User: The target is the nicotinamide-nucleotide amidohydrolase PncC from Pseudomonadota.

Target sequence: MDNTDGNGAGKAAALYLQEHELVLVTAESCTAGLIASRLASAPGAGRVLESAFVVYDPKAKHRHLGVKKATLERFNLTSEAVAVEMARGALSHSDANLAIANTGVADDTDAAIPAGTQCFAWAFRDGSRTQIFSETKRFNGDRNEIREAAADYALQQIAHYHRRFKA

Starting minibinder: LNLELEEDDDYMDVVAQLDPKMPDYVGSFTFTDADGNTYTFTVSHDGDGHMIIKVEHDGDVEVFRKR

Folding the sequences together gives this model.
């Protein structure tokens, strides 16, 4: 049976990572491991997925990924500032050369942040050179549809940002 | 340019406060942390609307692209 119907993003990402010698680490809050899980279910993922950090609690973001306490105090947890530091932290605590971070809101738990808002960072490292891209995107749907769409988007954007890193 | 930095802030606190939605800033400056480490910032914008923040220290280069 063909199982491409729920994991096109993971399979495409695994192929791209293998082809370009990219090794991924994730730092996930709202997606809670879905980015890593999507990739891990694809053929050949064992060569390109190093590890994943699931960090919900702000203290865990600081403790495990070194997200600065000042950043957590000054910015909403759903912000590109937090996502950038999560990605940088994951990269520095790994042998990976690509880190993807996600933090976001999947429902109406924050009056200042519309439900479905997701912040991402993609951090690429080659020797002493690191480049970190970030963006904010809002997804529609229920809680799980938003979380799954965010994970797929994170993986789908790898090729786009990798081409810009190499340019 | 109005950065709200505290005594023990580091260069990542500077990166976090450079916001693409602020008035367009293009230029270079240095930041020295409490330990005496000096970082050279170069801020520009690309054709896709991203703010590009290049940070150099001791031969290491980090580039942040924010939209």
């Amino acid at each position: 049976m063909d199982n491409t119907d729920g994991n096109g993003a993971g399979k495409a990402a695994a192929l791209y990572l293998q082809e370009h010698e990219l090794v991924l680490v994730t730092a996930e809050s709202c997606t809670a491991g879905l980015i890593a899980s999507r990739l891990a279910s694809a053929p050949g993922a064992g060569r390109v997925l190093e590890s994943a950090f699931v960090v919900y609690d702000p203290k865990a973001k600081h403790r495990h990924l070194g997200v600065k306490k000042a950043t957590l105090e000054r910015f909403n947890l759903t912000s590109e500032a937090v996502a950038v530091e999560m990605a940088r932290g994951a990269l520095s605590h790994s042998d990976a050369n690509l880190a993807i971070a996600n933090t976001g809101v999947a429902d109406d738990t924050d009056a200042a942040i519309p439900a479905g808002t997701q912040c991402f960072a993609w951090a690429f490292r080659d020797g002493s050179r690191t480049q970190i891209f970030s963006e904010t995107k809002r997804f529609n749907g229920d809680r799980n549809e938003i979380r799954e769409a965010a994970a797929d988007y994170a993986l789908q954007q790898i090729a786009h940002y990798h081409r810009r890193f190499k340019a | 340019l109005n950065l709200e930095l505290e005594e023990d802030d580091d260069y990542m606190d500077v990166v976090a406060q450079l916001d693409p939605k602020m008035p367009d800033y293009v230029g270079s400056f240095t930041f020295t942390d409490a330990d005496g480490n000096t970082y050279t910032f170069t801020v520009s914008h690309d054709g896709d609307g991203h703010m590009i923040i290049k940070v150099e220290h001791d031969g290491d280069v980090e580039v942040f692209r924010k939209r």

All structures and verdicts here come from computation, not from measurements of binding.

The first change is E62D, on the binder's fourth strand, where E62 forms a salt bridge with target R88. Is predicted binding tighter, looser or the same?

Advisor: Looser. The variant has no reliable placement on the target. Aspartate keeps the charge but is one carbon shorter, so it may struggle to reach R88. The starting sequence remains the working design.

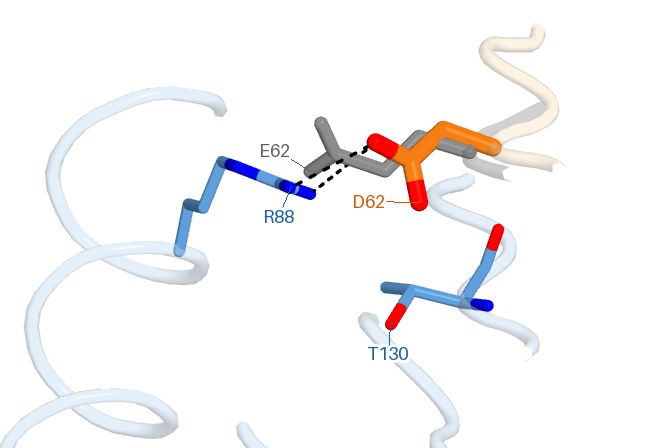
E62D beside target R88 and T130, with the old side chain gray, the new one orange and target residues blue. Each close-up shows one of several predicted models, with close polar atoms joined by dashes; a bond that most other predictions lack is treated as absent in the text.

User: On the same strand, binder K66 only grazes target S134. Should K66S be avoided?

Advisor: Yes, predicted binding drops. The complex becomes uncertain, and the lysine's faint contact doesn't explain why. K66 stays.

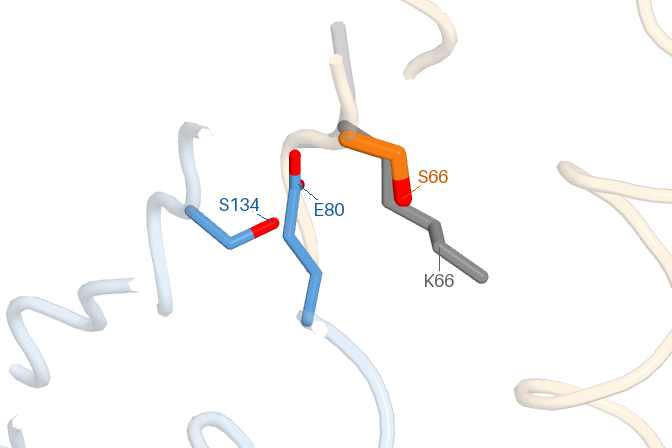
K66S laid onto the earlier design's pose, with target E80 and S134.

User: Binder F64, also on that strand, rests against target V84 and I132. Is the expected effect of F64K on affinity positive, negative or null?

Advisor: Negative. No convincing bound arrangement emerges. Valine and isoleucine offer a greasy surface that probably suits an aromatic ring better than a charged lysine.

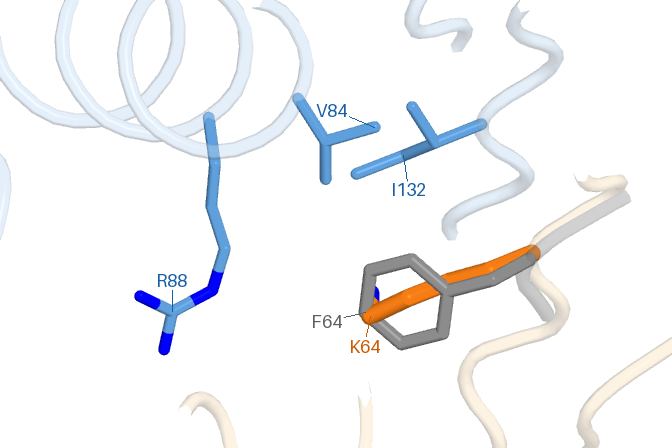
F64K overlaid on the earlier pose, with target V84, R88 and I132.

User: Binder R65 pairs its backbone with target I132 and S134, touches F133, hydrogen-bonds to Q131 and lies near R164. What is the verdict on R65E?

Advisor: Tighter, by prediction. E65 keeps the backbone pairing and the F133 contact, and forms a salt bridge with target R164. Turning repulsion into attraction likely outweighs the loss of the Q131 contacts and of binder D48's bridge to R164. The backbone of binder G59 also gains a hydrogen bond to target S128. R65E enters the working design.

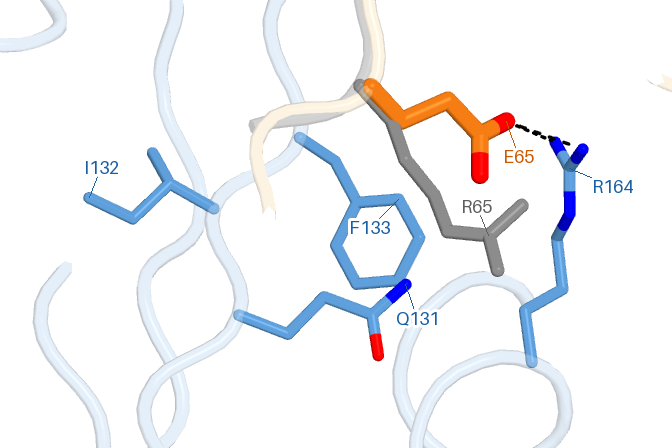
R65E among target Q131, I132, F133 and R164.

User: In the binder's first helix, M12 leans on target R88. Is M12N a change to avoid?

Advisor: Yes, computed binding falls sharply, and the binder's placement is no longer trustworthy. Short, polar asparagine probably cannot reproduce methionine's packing along the arginine side chain.

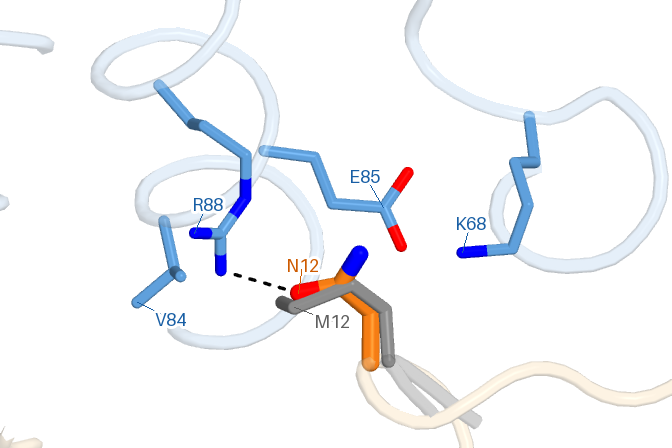
M12N with target K68, V84, E85 and R88.

User: Binder V63, in the fourth strand, makes backbone hydrogen bonds with target T130 and I132 and touches Q131. Which way does V63L move affinity in the predictions, if at all?

Advisor: Downward. Leucine keeps the same contacts, while binder G59 loses its bond to target S128 and binder E65 gains one to target S134. The contacts give no clear cause, though valine's beta-branched shape may support the strand better.

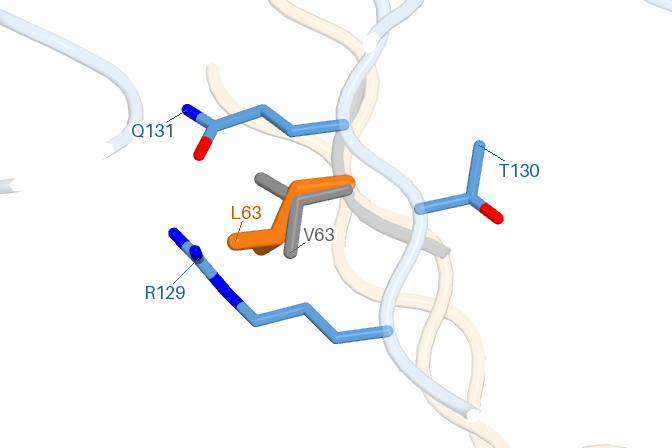
V63L alongside target R129, T130 and Q131.

User: Back at binder M12, which lies against target R88, does M12W give tighter, looser or unchanged binding?

Advisor: Much looser is the prediction, with no dependable pose. Tryptophan may be too bulky and rigid here. Taken with the asparagine result, this suggests a preference for methionine's slim, flexible, nonpolar chain.

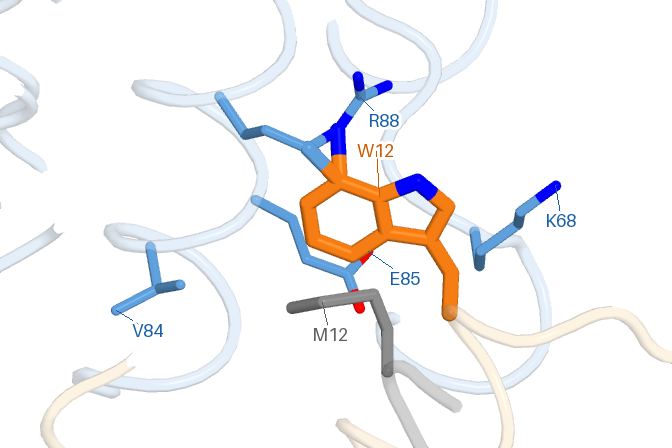
M12W near target K68, V84, E85 and R88.

User: Further along that helix, binder A16 touches target F75. Should A16R be avoided?

Advisor: Yes, modelled binding weakens. The arginine reaches target T71, F75 and A81, hydrogen-bonds to T71 and forms a salt bridge with E85. However, it also approaches the positive target R74, and binder E65 loses its backbone pairing with target S134. Those costs apparently exceed the value of the added contacts.

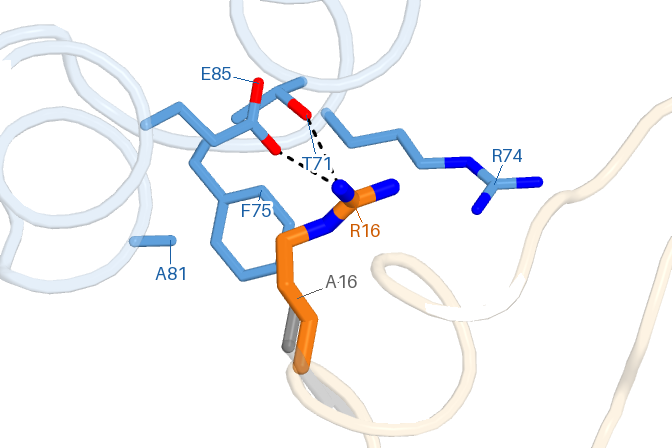
A16R amid target T71, R74, F75, A81 and E85.

User: Binder E65 bridges to target R164, touches F133 and pairs with I132 and S134. Is the predicted effect of E65Y positive, negative or null?

Advisor: Negative. Tyrosine preserves the pairing and lies against target Q131, F133 and R164, but the salt bridge is gone, as is the one between binder D13 and target R74. Complementary charge seems to matter more here than extra packing.

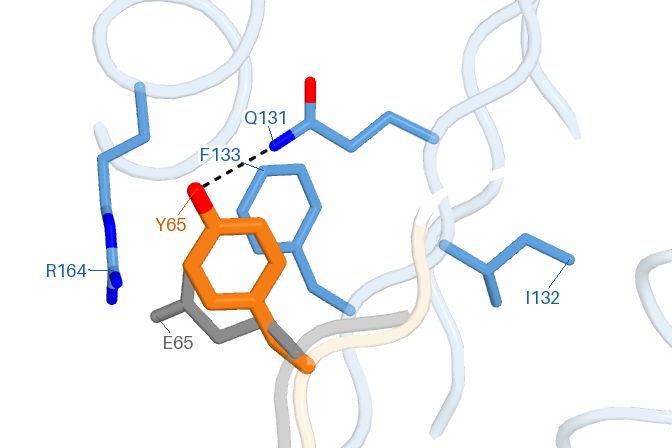
E65Y with target Q131, I132, F133 and R164.

User: What is the call on V63T, at the binder valine that pairs with target T130 and I132 and touches Q131?

Advisor: Predicted binding is about the same, and threonine retains those contacts. It is beta-branched like valine and unlike leucine, which suggests that shape counts for more than greasiness at this position. The working design keeps V63.

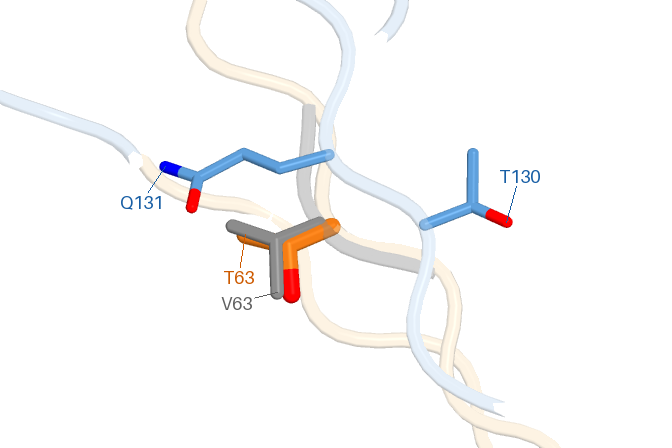
V63T next to target T130 and Q131.

User: Binder P20, in the first helix, has no consistent contact with the target. Is there reason to avoid P20E?

Advisor: No, it greatly boosts predicted binding. E20 settles against target F75. Elsewhere, binder K66 gains packing and a salt bridge with target E80, and binder E62 meets target T130. Replacing proline may relax the helix and help the binder seat itself, though that effect can't be separated from glutamate's own contribution. P20E joins R65E in the working design.

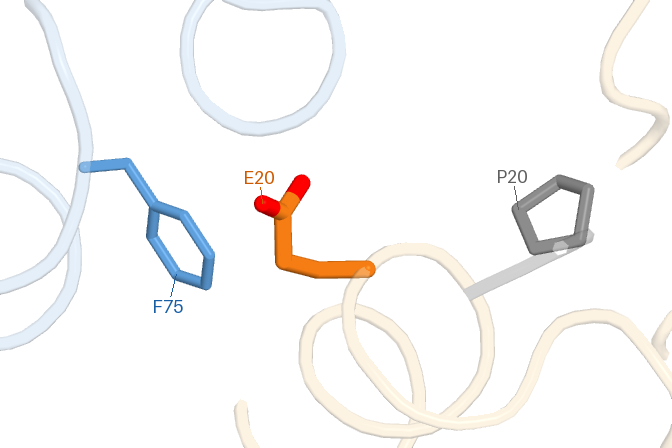
P20E by target F75, with the old binder laid onto the new pose.

User: Binder E62 now touches target T130 as well as bridging to R88. Is E62Y positive, negative or neutral for computed affinity?

Advisor: Strongly negative. Tyrosine contacts target V84 and I132 and hydrogen-bonds to R88, but the salt bridge disappears and the binder shifts. Despite some new contacts, binder D10 and D13 lose their packing against target K68, and binder M12 comes off R88. Together with E62D, this suggests that both glutamate's charge and its length matter.

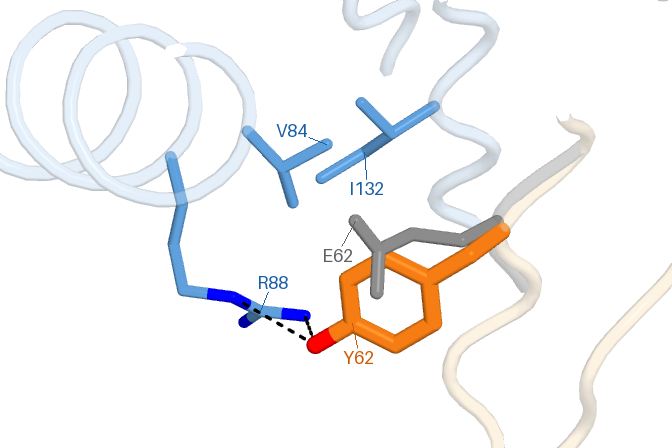
E62Y with target V84, R88 and I132, the old binder overlaid on the new pose.

User: Binder K66 sits against target E80 in a salt bridge. Tighter, looser or the same with K66E?

Advisor: Far looser, as modelled. The change puts a negative charge beside E80, and binder E62 loses contact with target T130. Exchanging attraction for repulsion is the likely cause.

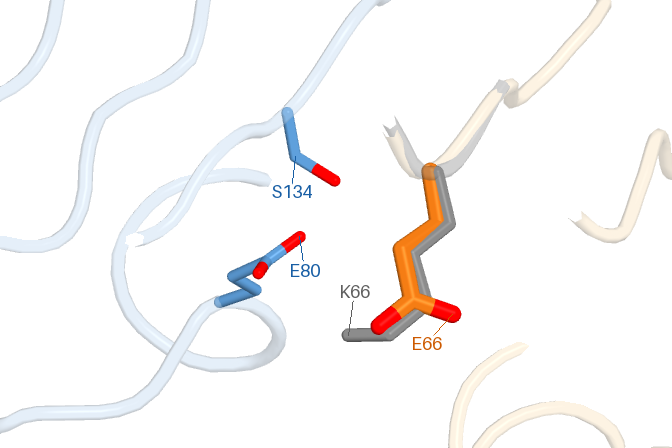
K66E near target E80 and S134.

User: In the loop before the first helix, binder D10 packs against target K68 and forms a salt bridge with it. Should D10R be avoided?

Advisor: Yes, binding is expected to drop. The arginine only brushes K68, and a new contact between binder R67 and target R164 doesn't appear to compensate. The target lysine presumably favors an acidic partner.

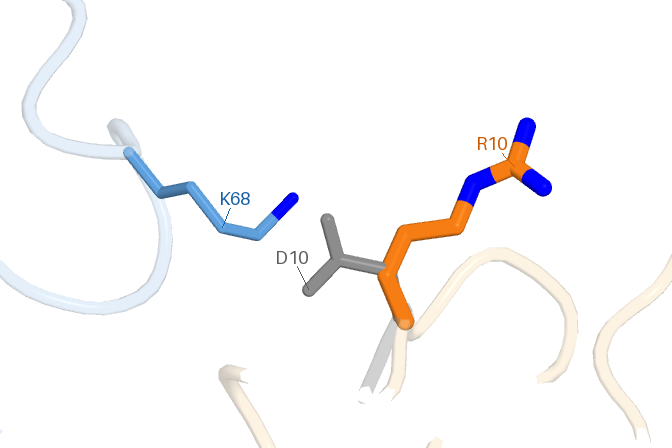
D10R beside target K68.

User: Binder D60, on the fourth strand, hardly reaches target S128. What effect does D60H have on predicted affinity?

Advisor: Essentially none. Histidine makes fuller contact with S128, but touching this small loop residue seems to add little. D60 stays.

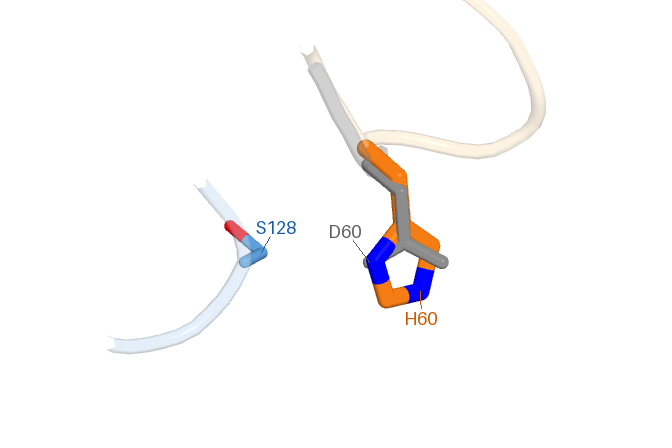
D60H beside target S128.

User: Binder Y11, in the first helix, hydrogen-bonds to target R88. What is the verdict on Y11D?

Advisor: About the same computed binding. Aspartate forms a salt bridge with R88. Meanwhile, binder E62 moves its packing from target T130 to R88, and binder F64 loses contact with that arginine. The gains and losses may cancel, and Y11 is retained.

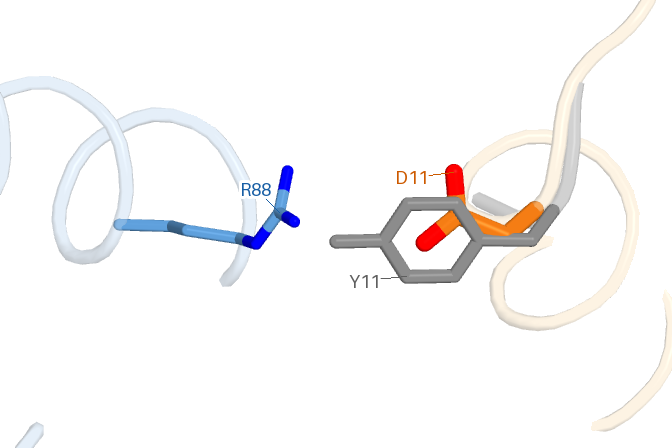
Y11D next to target R88.

User: The binder's C-terminal R67 touches target F133 and Y161, pairs its backbone with S134 and lies close to R164. Should R67H be avoided?

Advisor: No, predicted binding improves. Histidine keeps the S134 pairing and the Y161 contact, gives up F133 and rests against R164. Being mostly neutral, it probably fits beside that arginine without the earlier repulsion. R67H is carried forward.

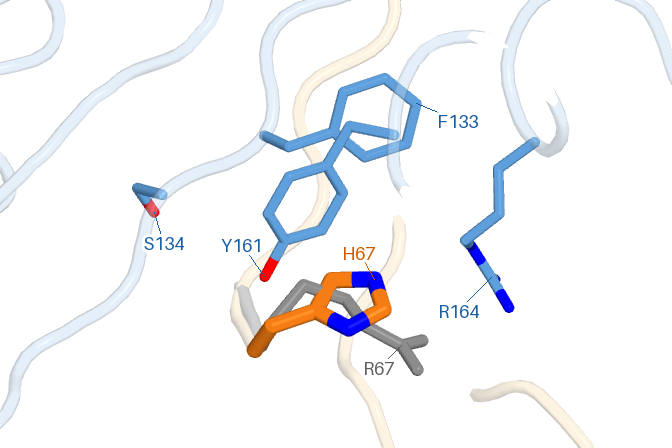
R67H among target F133, S134, Y161 and R164.

User: Which design comes out best overall?

Advisor: The one combining P20E, R65E and R67H. It has a confidently modelled interface and is predicted to bind far better than the start.

Its sequence: LNLELEEDDDYMDVVAQLDEKMPDYVGSFTFTDADGNTYTFTVSHDGDGHMIIKVEHDGDVEVFEKH

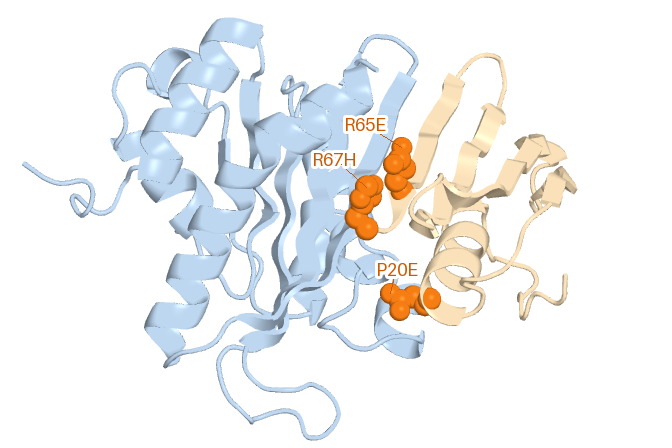
The whole final complex, with the target pale blue, the binder pale orange and side chains that differ from the start as orange spheres.

User: What does this target want from a binder?

Advisor: The predictions favor a strand that pairs with the target's backbone from S128 to S134, through binder positions 61, 63, 65 and 67. Along it, they favor a small beta-branched residue at 63 and a hydrophobic ring at 64 against target V84 and I132. Charges should complement the target: glutamate at 62 for R88, glutamate at 65 for R164 and lysine at 66 for E80, with histidine preferred over arginine at 67, beside R164.

On the binder's helix and the loop before it, they favor acidic residues such as D10 and D13 facing the target's K68 and R74 patch, and methionine at 12 against target R88. Near target F75, they prefer alanine to arginine at 16 and glutamate to proline at 20. Binder positions 11 and 60 tolerate the changes tried.

They disfavor like charges near target K68, R74, E80 or R164, a shorter or aromatic side chain at binder position 62, lysine at 64, and either a short polar residue or a bulky ring at 12. Extra contacts are not expected to strengthen binding when they cost a well-placed salt bridge or part of the backbone pairing.